The starting design is a 66-residue minibinder that sits against a bacterial DUF3223 domain-containing protein, mainly through its second and third helices and the adjoining loops. All structures and changes in binding described here come from computation, not experiment.

Target sequence: MTKTVSLPNGRTWRPQSAALDHFKDMLNRYADGQRVTDQQDHDDLAALLSVYDAVPGLSETKTGVGVDYFYRDLDREPRPGGVKTSCFYVMRQDGTAVDFSAIKAVRVASA

Starting binder: NNFFYNTEGFSPEERALARRLVIEYLREEGVDDPEEDLIEMLLKFLSEYAEYIKTVDDVRWILDKQ

Predicted complex (target, then binder):
């Protein structure tokens, strides 16, 4: 049985892998250190983040005081031994930043 | 037509191991009967890191940050 991913901005994908591909392709269009400047990409990430933050039981949200922008950068806590991965970050309006897993968020949003 | 050679980083042996590890990772995440499209897409993501995939912790380390 295939699951659908639906976001509050109206984006849907079926199956879940189509959504994963969408966000992986999005990440690949930016370089480490680069802000997400495409408005549609920003809107998709904000919608995905809102689903992730709505999960009951979270002590803190990734959104925090409010989203300023998203960006791509290297993982700040790389595994010892040298594997380097990149991820999306959310920069909040108070100047703090936190990483944001698109894979985990898509999984949360799938039904 | 149904075989997969790893043009994206996996040897057949590495892919078979990675597939088992992805299934184990998903079970740890509460996904006990994952759809094949999810497994295959996660394998595609992991193929960039094929030489690092030995245990389920390696899979988790890579996927939890993506």
């Amino acid at each position: 049985m295939t699951k659908t991913v639906s976001l509050p901005n109206g984006r849907t994908w079926r199956p879940q892998s189509a959504a994963l591909d969408h966000f992986k392709d999005m990440l690949n269009r930016y370089a480490d250190g680069q802000r997400v400047t495409d408005q549609q990409d920003h809107d998709d990430l904000a919608a995905l983040l809102s689903v992730y933050d709505a999960v009951p039981g979270l002590s803190e949200t990734k959104t925090g005081v409010g989203v300023d922008y998203f960006y791509r950068d290297l993982d700040r806590e790389p595994r010892p031994g040298g594997v380097k991965t990149s991820c999306f970050y959310v920069m909040r309006q108070d100047g703090t930043a936190v990483d944001f897993s698109a894979i985990k968020a898509v999984r949360v949003a799938s039904a | 037509n149904n075989f997969f050679y790893n043009t994206e980083g996996f040897s057949p042996e590495e892919r078979a191991l990675a597939r088992r590890l992805v299934i184990e990772y998903l079970r740890e995440e509460g996904v006990d009967d994952p759809e094949e499209d999810l497994i295959e897409m996660l394998l595609k993501f992991l193929s960039e890191y094929a030489e690092y995939i030995k245990t389920v912790d390696d899979v988790r380390w890579i996927l939890d940050k993506q």

On binder helix 2, Met41 and Phe45 lie along the target helix bearing Ser17, Leu20 and Lys24, while Lys44 pairs with target Asp21. Binder Tyr49 and Tyr52 meet target Val83, and Leu63 and Gln66 converge on target Ile103. Below, residues belong to the binder unless marked as the target's.

## Trial 1: positions 29 and 41

Glu29Arg with Met41Gln is predicted to impair binding severely. In the starting design, Glu29 on helix 1 forms a salt bridge with target Arg107, and Met41 covers target Leu20. The variant cannot be placed reliably. Charge repulsion and the loss of a nonpolar contact are both plausible causes, and neither substitution is kept.

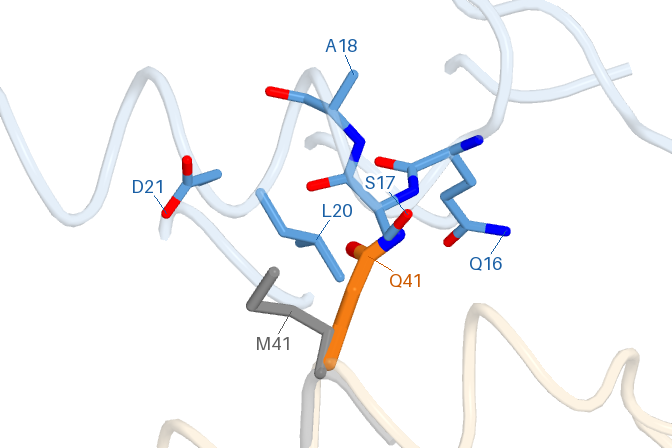
Met41Gln overlaid on the earlier pose near target Ser17, Leu20 and Asp21, with the old side chain gray, the new one orange and target residues blue. Throughout, dashed lines are the polar contacts of just the one model drawn; the discussion ignores those that don't recur across predictions.

## Trial 2: positions 61 and 65

With Trp61Tyr and Lys65His, predicted binding is improved. On helix 3, Tyr61 keeps tryptophan's contact with target Arg79, adds target Val83 and hydrogen-bonds to target Asp75. In the terminal loop, His65 gives up lysine's salt bridges to target Asp75 and Asp99 but gains a backbone hydrogen bond to target Thr85. The new bonds may outweigh the lost ones, though neither substitution can be credited alone. This variant becomes the current lead.

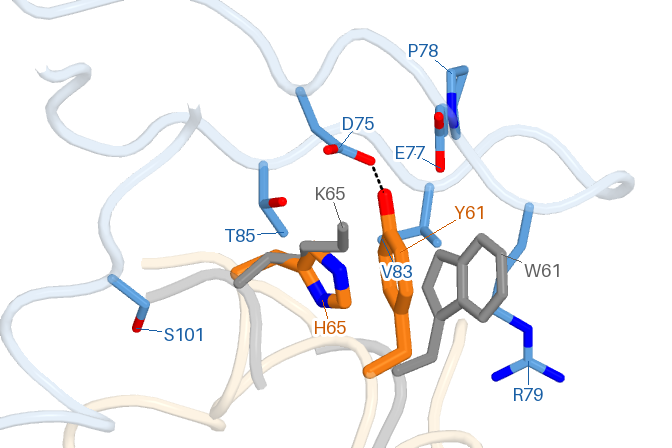
Trp61Tyr and Lys65His beside target Asp75, Arg79, Val83 and Thr85.

## Trial 3: positions 52 and 57

Tyr52Phe and Asp57Ala leave predicted binding about the same. Loop residue Phe52 still meets target Val83, while Ala57 on helix 3 loses a backbone hydrogen bond to target Arg79. The hydroxyl and carboxylate both appear dispensable, but the current lead stays.

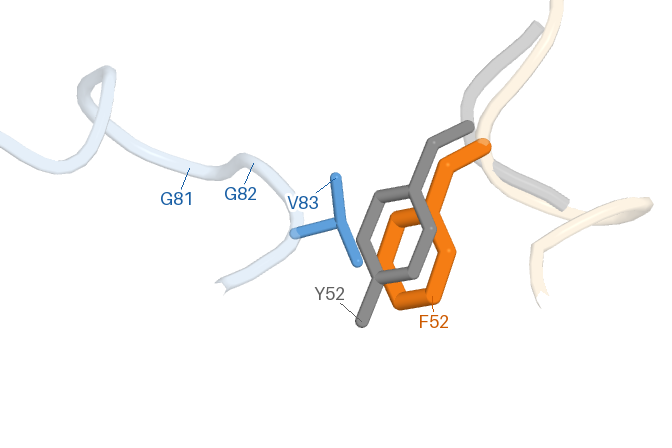
Tyr52Phe near target Gly81, Gly82 and Val83.

## Trial 4: position 45

Computed binding goes up with Phe45Ile. Phenylalanine touches target Leu20, Lys24 and Ile103, whereas isoleucine keeps only the lysine, so local contacts do not explain the gain. Elsewhere, Leu63 gains contact with target Ile103 and a backbone hydrogen bond to target Ser101, suggesting that the smaller side chain lets helix 3 settle better. Ile45 is carried forward.

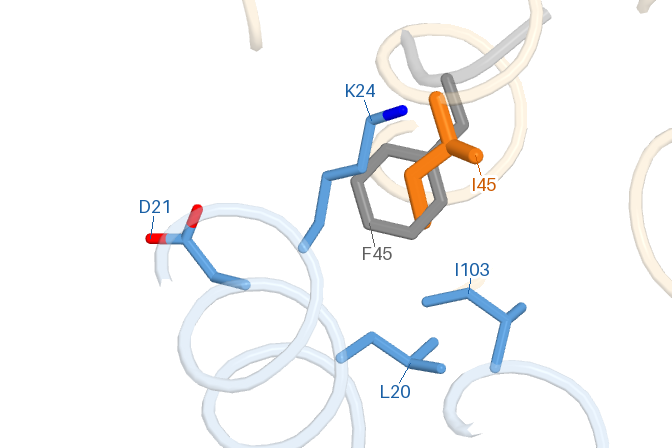
Phe45Ile among target Leu20, Lys24 and Ile103.

## Trial 5: positions 62 and 65

Ile62Leu with His65Arg sharply reduces predicted binding. Either residue at 62, on helix 3, only grazes the target. Arg65 makes a salt bridge with target Asp75, but the hydrogen bond from Tyr61 to that aspartate disappears, as do backbone bonds to target Thr85 and Ser101. Arginine may gain its charge pair at its neighbors' expense. The pair is dropped.

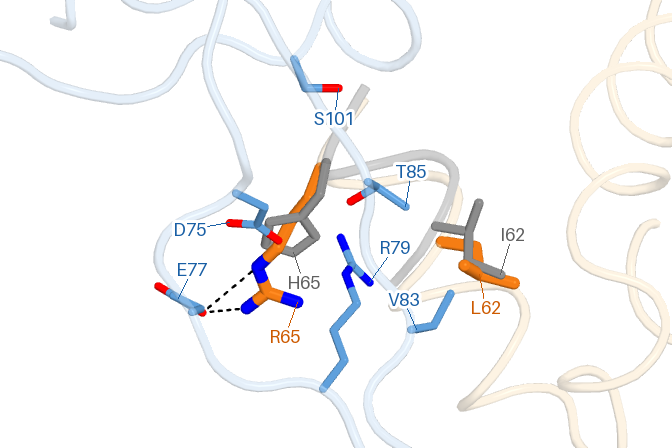
Ile62Leu and His65Arg near target Asp75, Val83, Thr85 and Ser101.

## Trial 6: positions 65 and 66

When His65Arg is paired with Gln66Met, computed binding goes far down. Arg65 again pairs with target Asp75, but lies near the like charge of target Arg79. Met66 retains contact with target Ile103 and loses glutamine's hydrogen bond to target Lys24. Both Arg65 variants lose the same Tyr61 and Leu63 bonds, which casts suspicion on arginine without isolating it. The current lead stands.

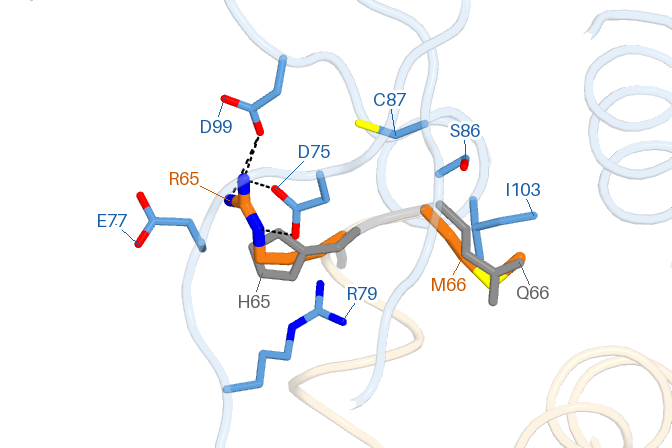
His65Arg and Gln66Met with target Asp75, Arg79 and Ile103.

## Trial 7: positions 61 and 62

Tyr61Arg and Ile62Asn are predicted to impair binding greatly. Tyr61 in the current lead rests against target Arg79 and Val83, where an arginine could be repelled, and asparagine at 62 might weaken helix 3. With no dependable model of the complex, both ideas remain conjecture. Neither substitution is retained.

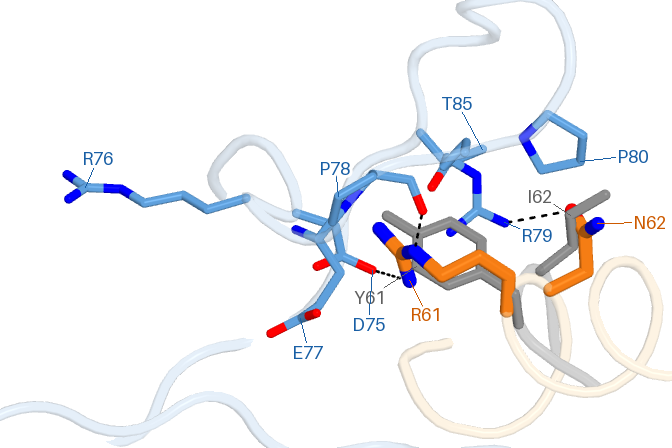
Tyr61Arg and Ile62Asn near target Asp75, Arg79 and Thr85.

## Trial 8: position 53

Predicted binding is essentially unchanged by Ile53Val. This loop position makes no lasting target contact with either side chain, so trimming a carbon probably matters little. Ile53 stays.

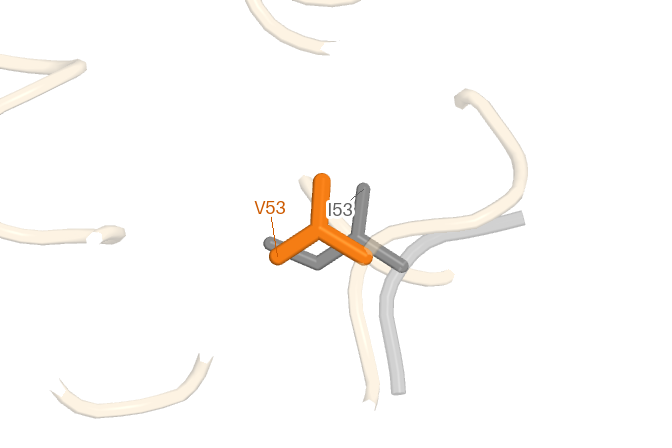
Ile53Val, with no target residue close enough to be drawn.

## Trial 9: positions 8 and 62

Glu8Tyr with Ile62Leu is predicted to improve binding. Loop position 8 has no stable target contact before or after, and Leu62 only brushes target Thr85. Elsewhere, Ile45 gains target Ile103 while Tyr61 loses target Val83. These shifts do not clearly explain the result, although it makes Leu62 a less likely culprit in trial 5. Both substitutions enter the current lead.

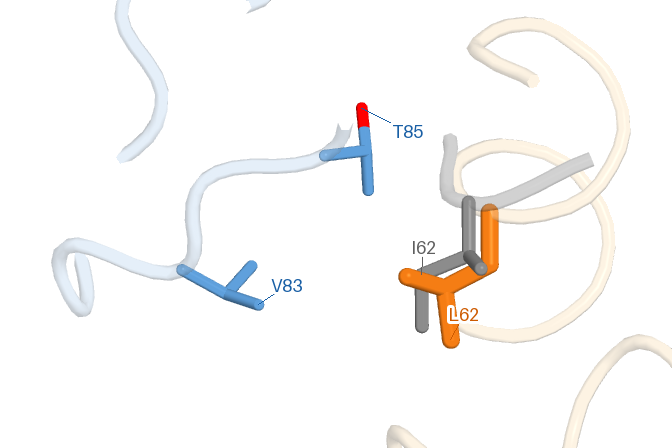
Ile62Leu beside target Val83 and Thr85.

## Trial 10: position 65

His65Asn sends computed binding steeply down. Asparagine keeps the backbone hydrogen bond to target Thr85, yet Leu63 leaves target Ile103, Asp64 loses its backbone bond to target Ser101, and Gln66 loses its bond to target Lys24. This single substitution suggests that the histidine ring helps position the whole C-terminal segment. His65 is retained.

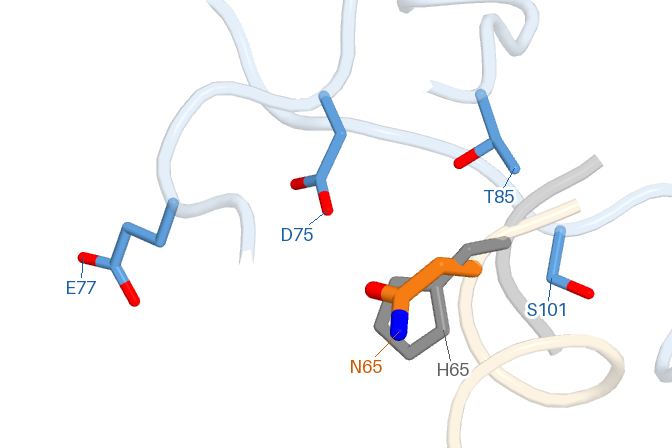
His65Asn near target Asp75, Thr85 and Ser101.

## Trial 11: positions 57 and 66

With Asp57Tyr and Gln66Thr, predicted binding is greatly reduced. Position 57 goes from a marginal contact to no steady one. Thr66 only skims target Lys24 and Ile103, both of which glutamine engages, so it may be too short, though Tyr57 could share the blame. The pair is discarded.

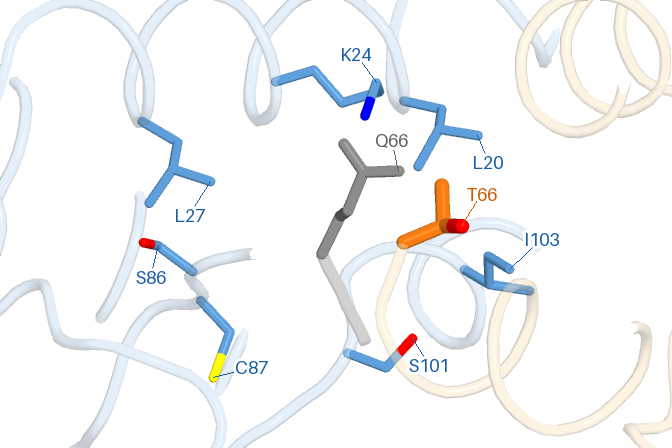
Gln66Thr among target Lys24, Ser101 and Ile103.

## Trial 12: positions 45 and 66

Ile45Ala plus Gln66Ile brings a large drop in computed binding. Alanine scarcely reaches the patch that Ile45 now covers, formed by target Leu20, Lys24 and Ile103. Ile66 touches target Thr85 and Ile103 and makes a backbone bond to target Ser101, but its side chain cannot hydrogen-bond to target Lys24. Lost packing and lost polarity may both contribute, and the current lead holds.

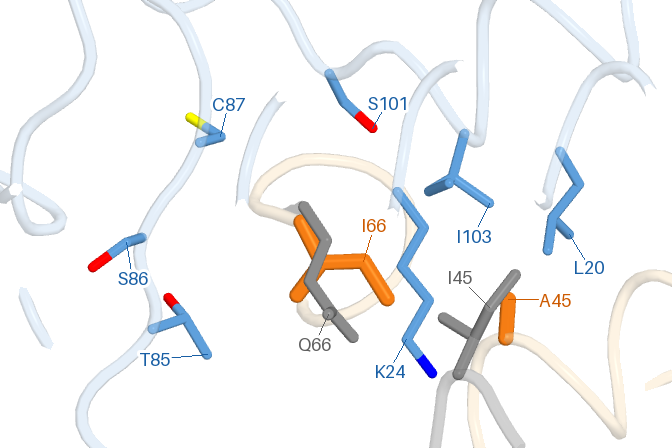
Ile45Ala and Gln66Ile with target Leu20, Lys24, Thr85 and Ile103.

## Trial 13: position 35

Glu35Arg is predicted to impair binding heavily. Glu35, in the loop before helix 2, lies against target Thr2, and the variant has no trustworthy placement. Reversing the charge near target Lys3 may be unfavorable, but the modest original contact does not explain so large an effect. Glu35 stays.

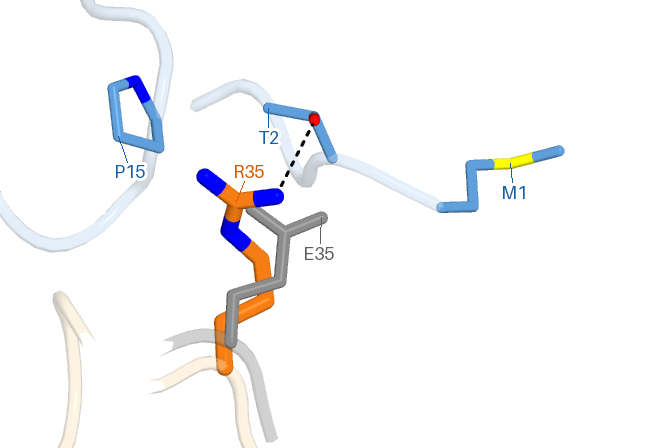
Glu35Arg near target Met1, Thr2 and Pro15.

## Trial 14: position 37

Asp37Ser makes no appreciable difference to predicted binding. On helix 2, aspartate hydrogen-bonds to target Ser17, which the shorter serine only grazes. That bond seems to contribute little, and the current lead is kept.

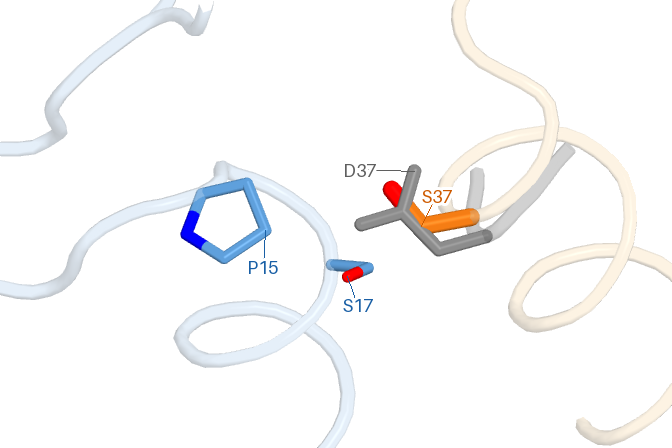
Asp37Ser beside target Pro15 and Ser17.

## Trial 15: positions 5 and 41

Computed binding falls sharply with Tyr5Lys and Met41Lys. Loop position 5 has no persistent target contact either way. Lys41 keeps methionine's neighbors and pairs with target Asp21, but Lys44 loses that same salt bridge and Ile45 loses target Ile103. The new charge pair may merely replace an old one while putting charge beside target Leu20, and Tyr5Lys could also disturb the fold. Neither is adopted.

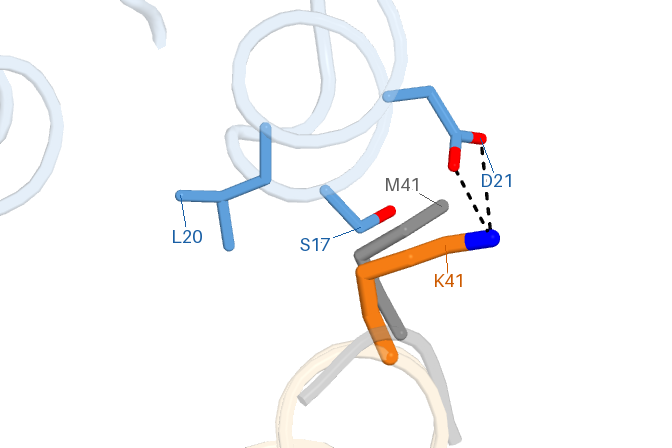
Met41Lys against target Ser17, Leu20 and Asp21.

## Trial 16: position 61

Tyr61Trp leaves predicted binding about level. Tyrosine at this stage contacts only target Arg79, while tryptophan also reaches target Pro78, Val83 and Thr85. Either aromatic ring seems to serve, hinting that His65 mattered more in trial 2. Tyr61 remains.

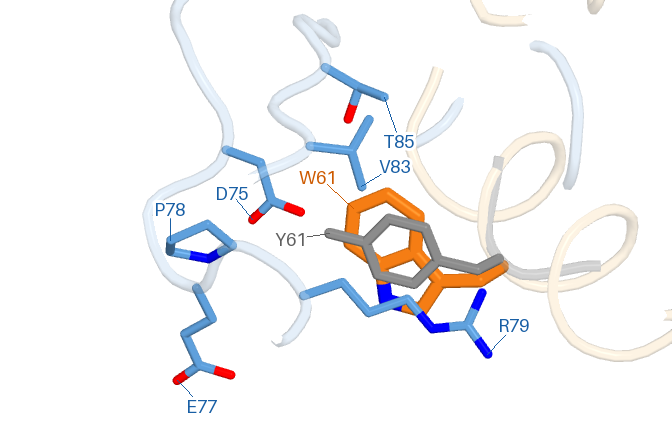
Tyr61Trp with target Pro78, Arg79, Val83 and Thr85.

## The best design and what the target favors

The best design is the one from trial 9, carrying Glu8Tyr, Phe45Ile, Trp61Tyr, Ile62Leu and Lys65His. Its predicted binding is much better than that of the start, and its interface is modelled with confidence.

Final binder: NNFFYNTYGFSPEERALARRLVIEYLREEGVDDPEEDLIEMLLKILSEYAEYIKTVDDVRYLLDHQ

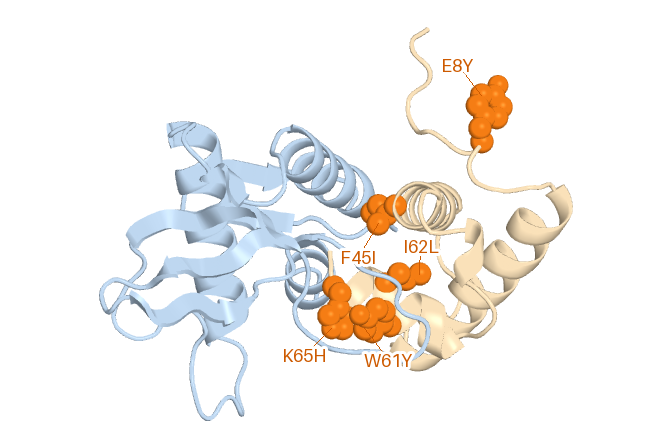
The final complex, with the target pale blue, the binder pale orange and side chains that differ from the start as orange spheres.

The predictions favor medium-sized nonpolar side chains over target Leu20 and Ile103: methionine at 41, and isoleucine in preference to phenylalanine at 45. Complementary charges surround them in the final model, with Lys44, Glu48 and Asp58 pairing with target Asp21, Lys24 and Arg79, respectively. Toward the C-terminus, the predictions favor an aromatic ring at 61, histidine at 65 and glutamine at 66, along with backbone hydrogen bonds to target Thr85 and Ser101.

Positions 37, 52, 53 and 57 tolerate the smaller side chains tried. The clearest things to avoid are arginine at 35 and asparagine at 65. Paired substitutions also argue, less directly, against positive charge at 29, 41, 61 or 65, alanine at 45, and replacing Gln66. On this target, a new salt bridge appears to be a poor trade when it displaces the contacts around it.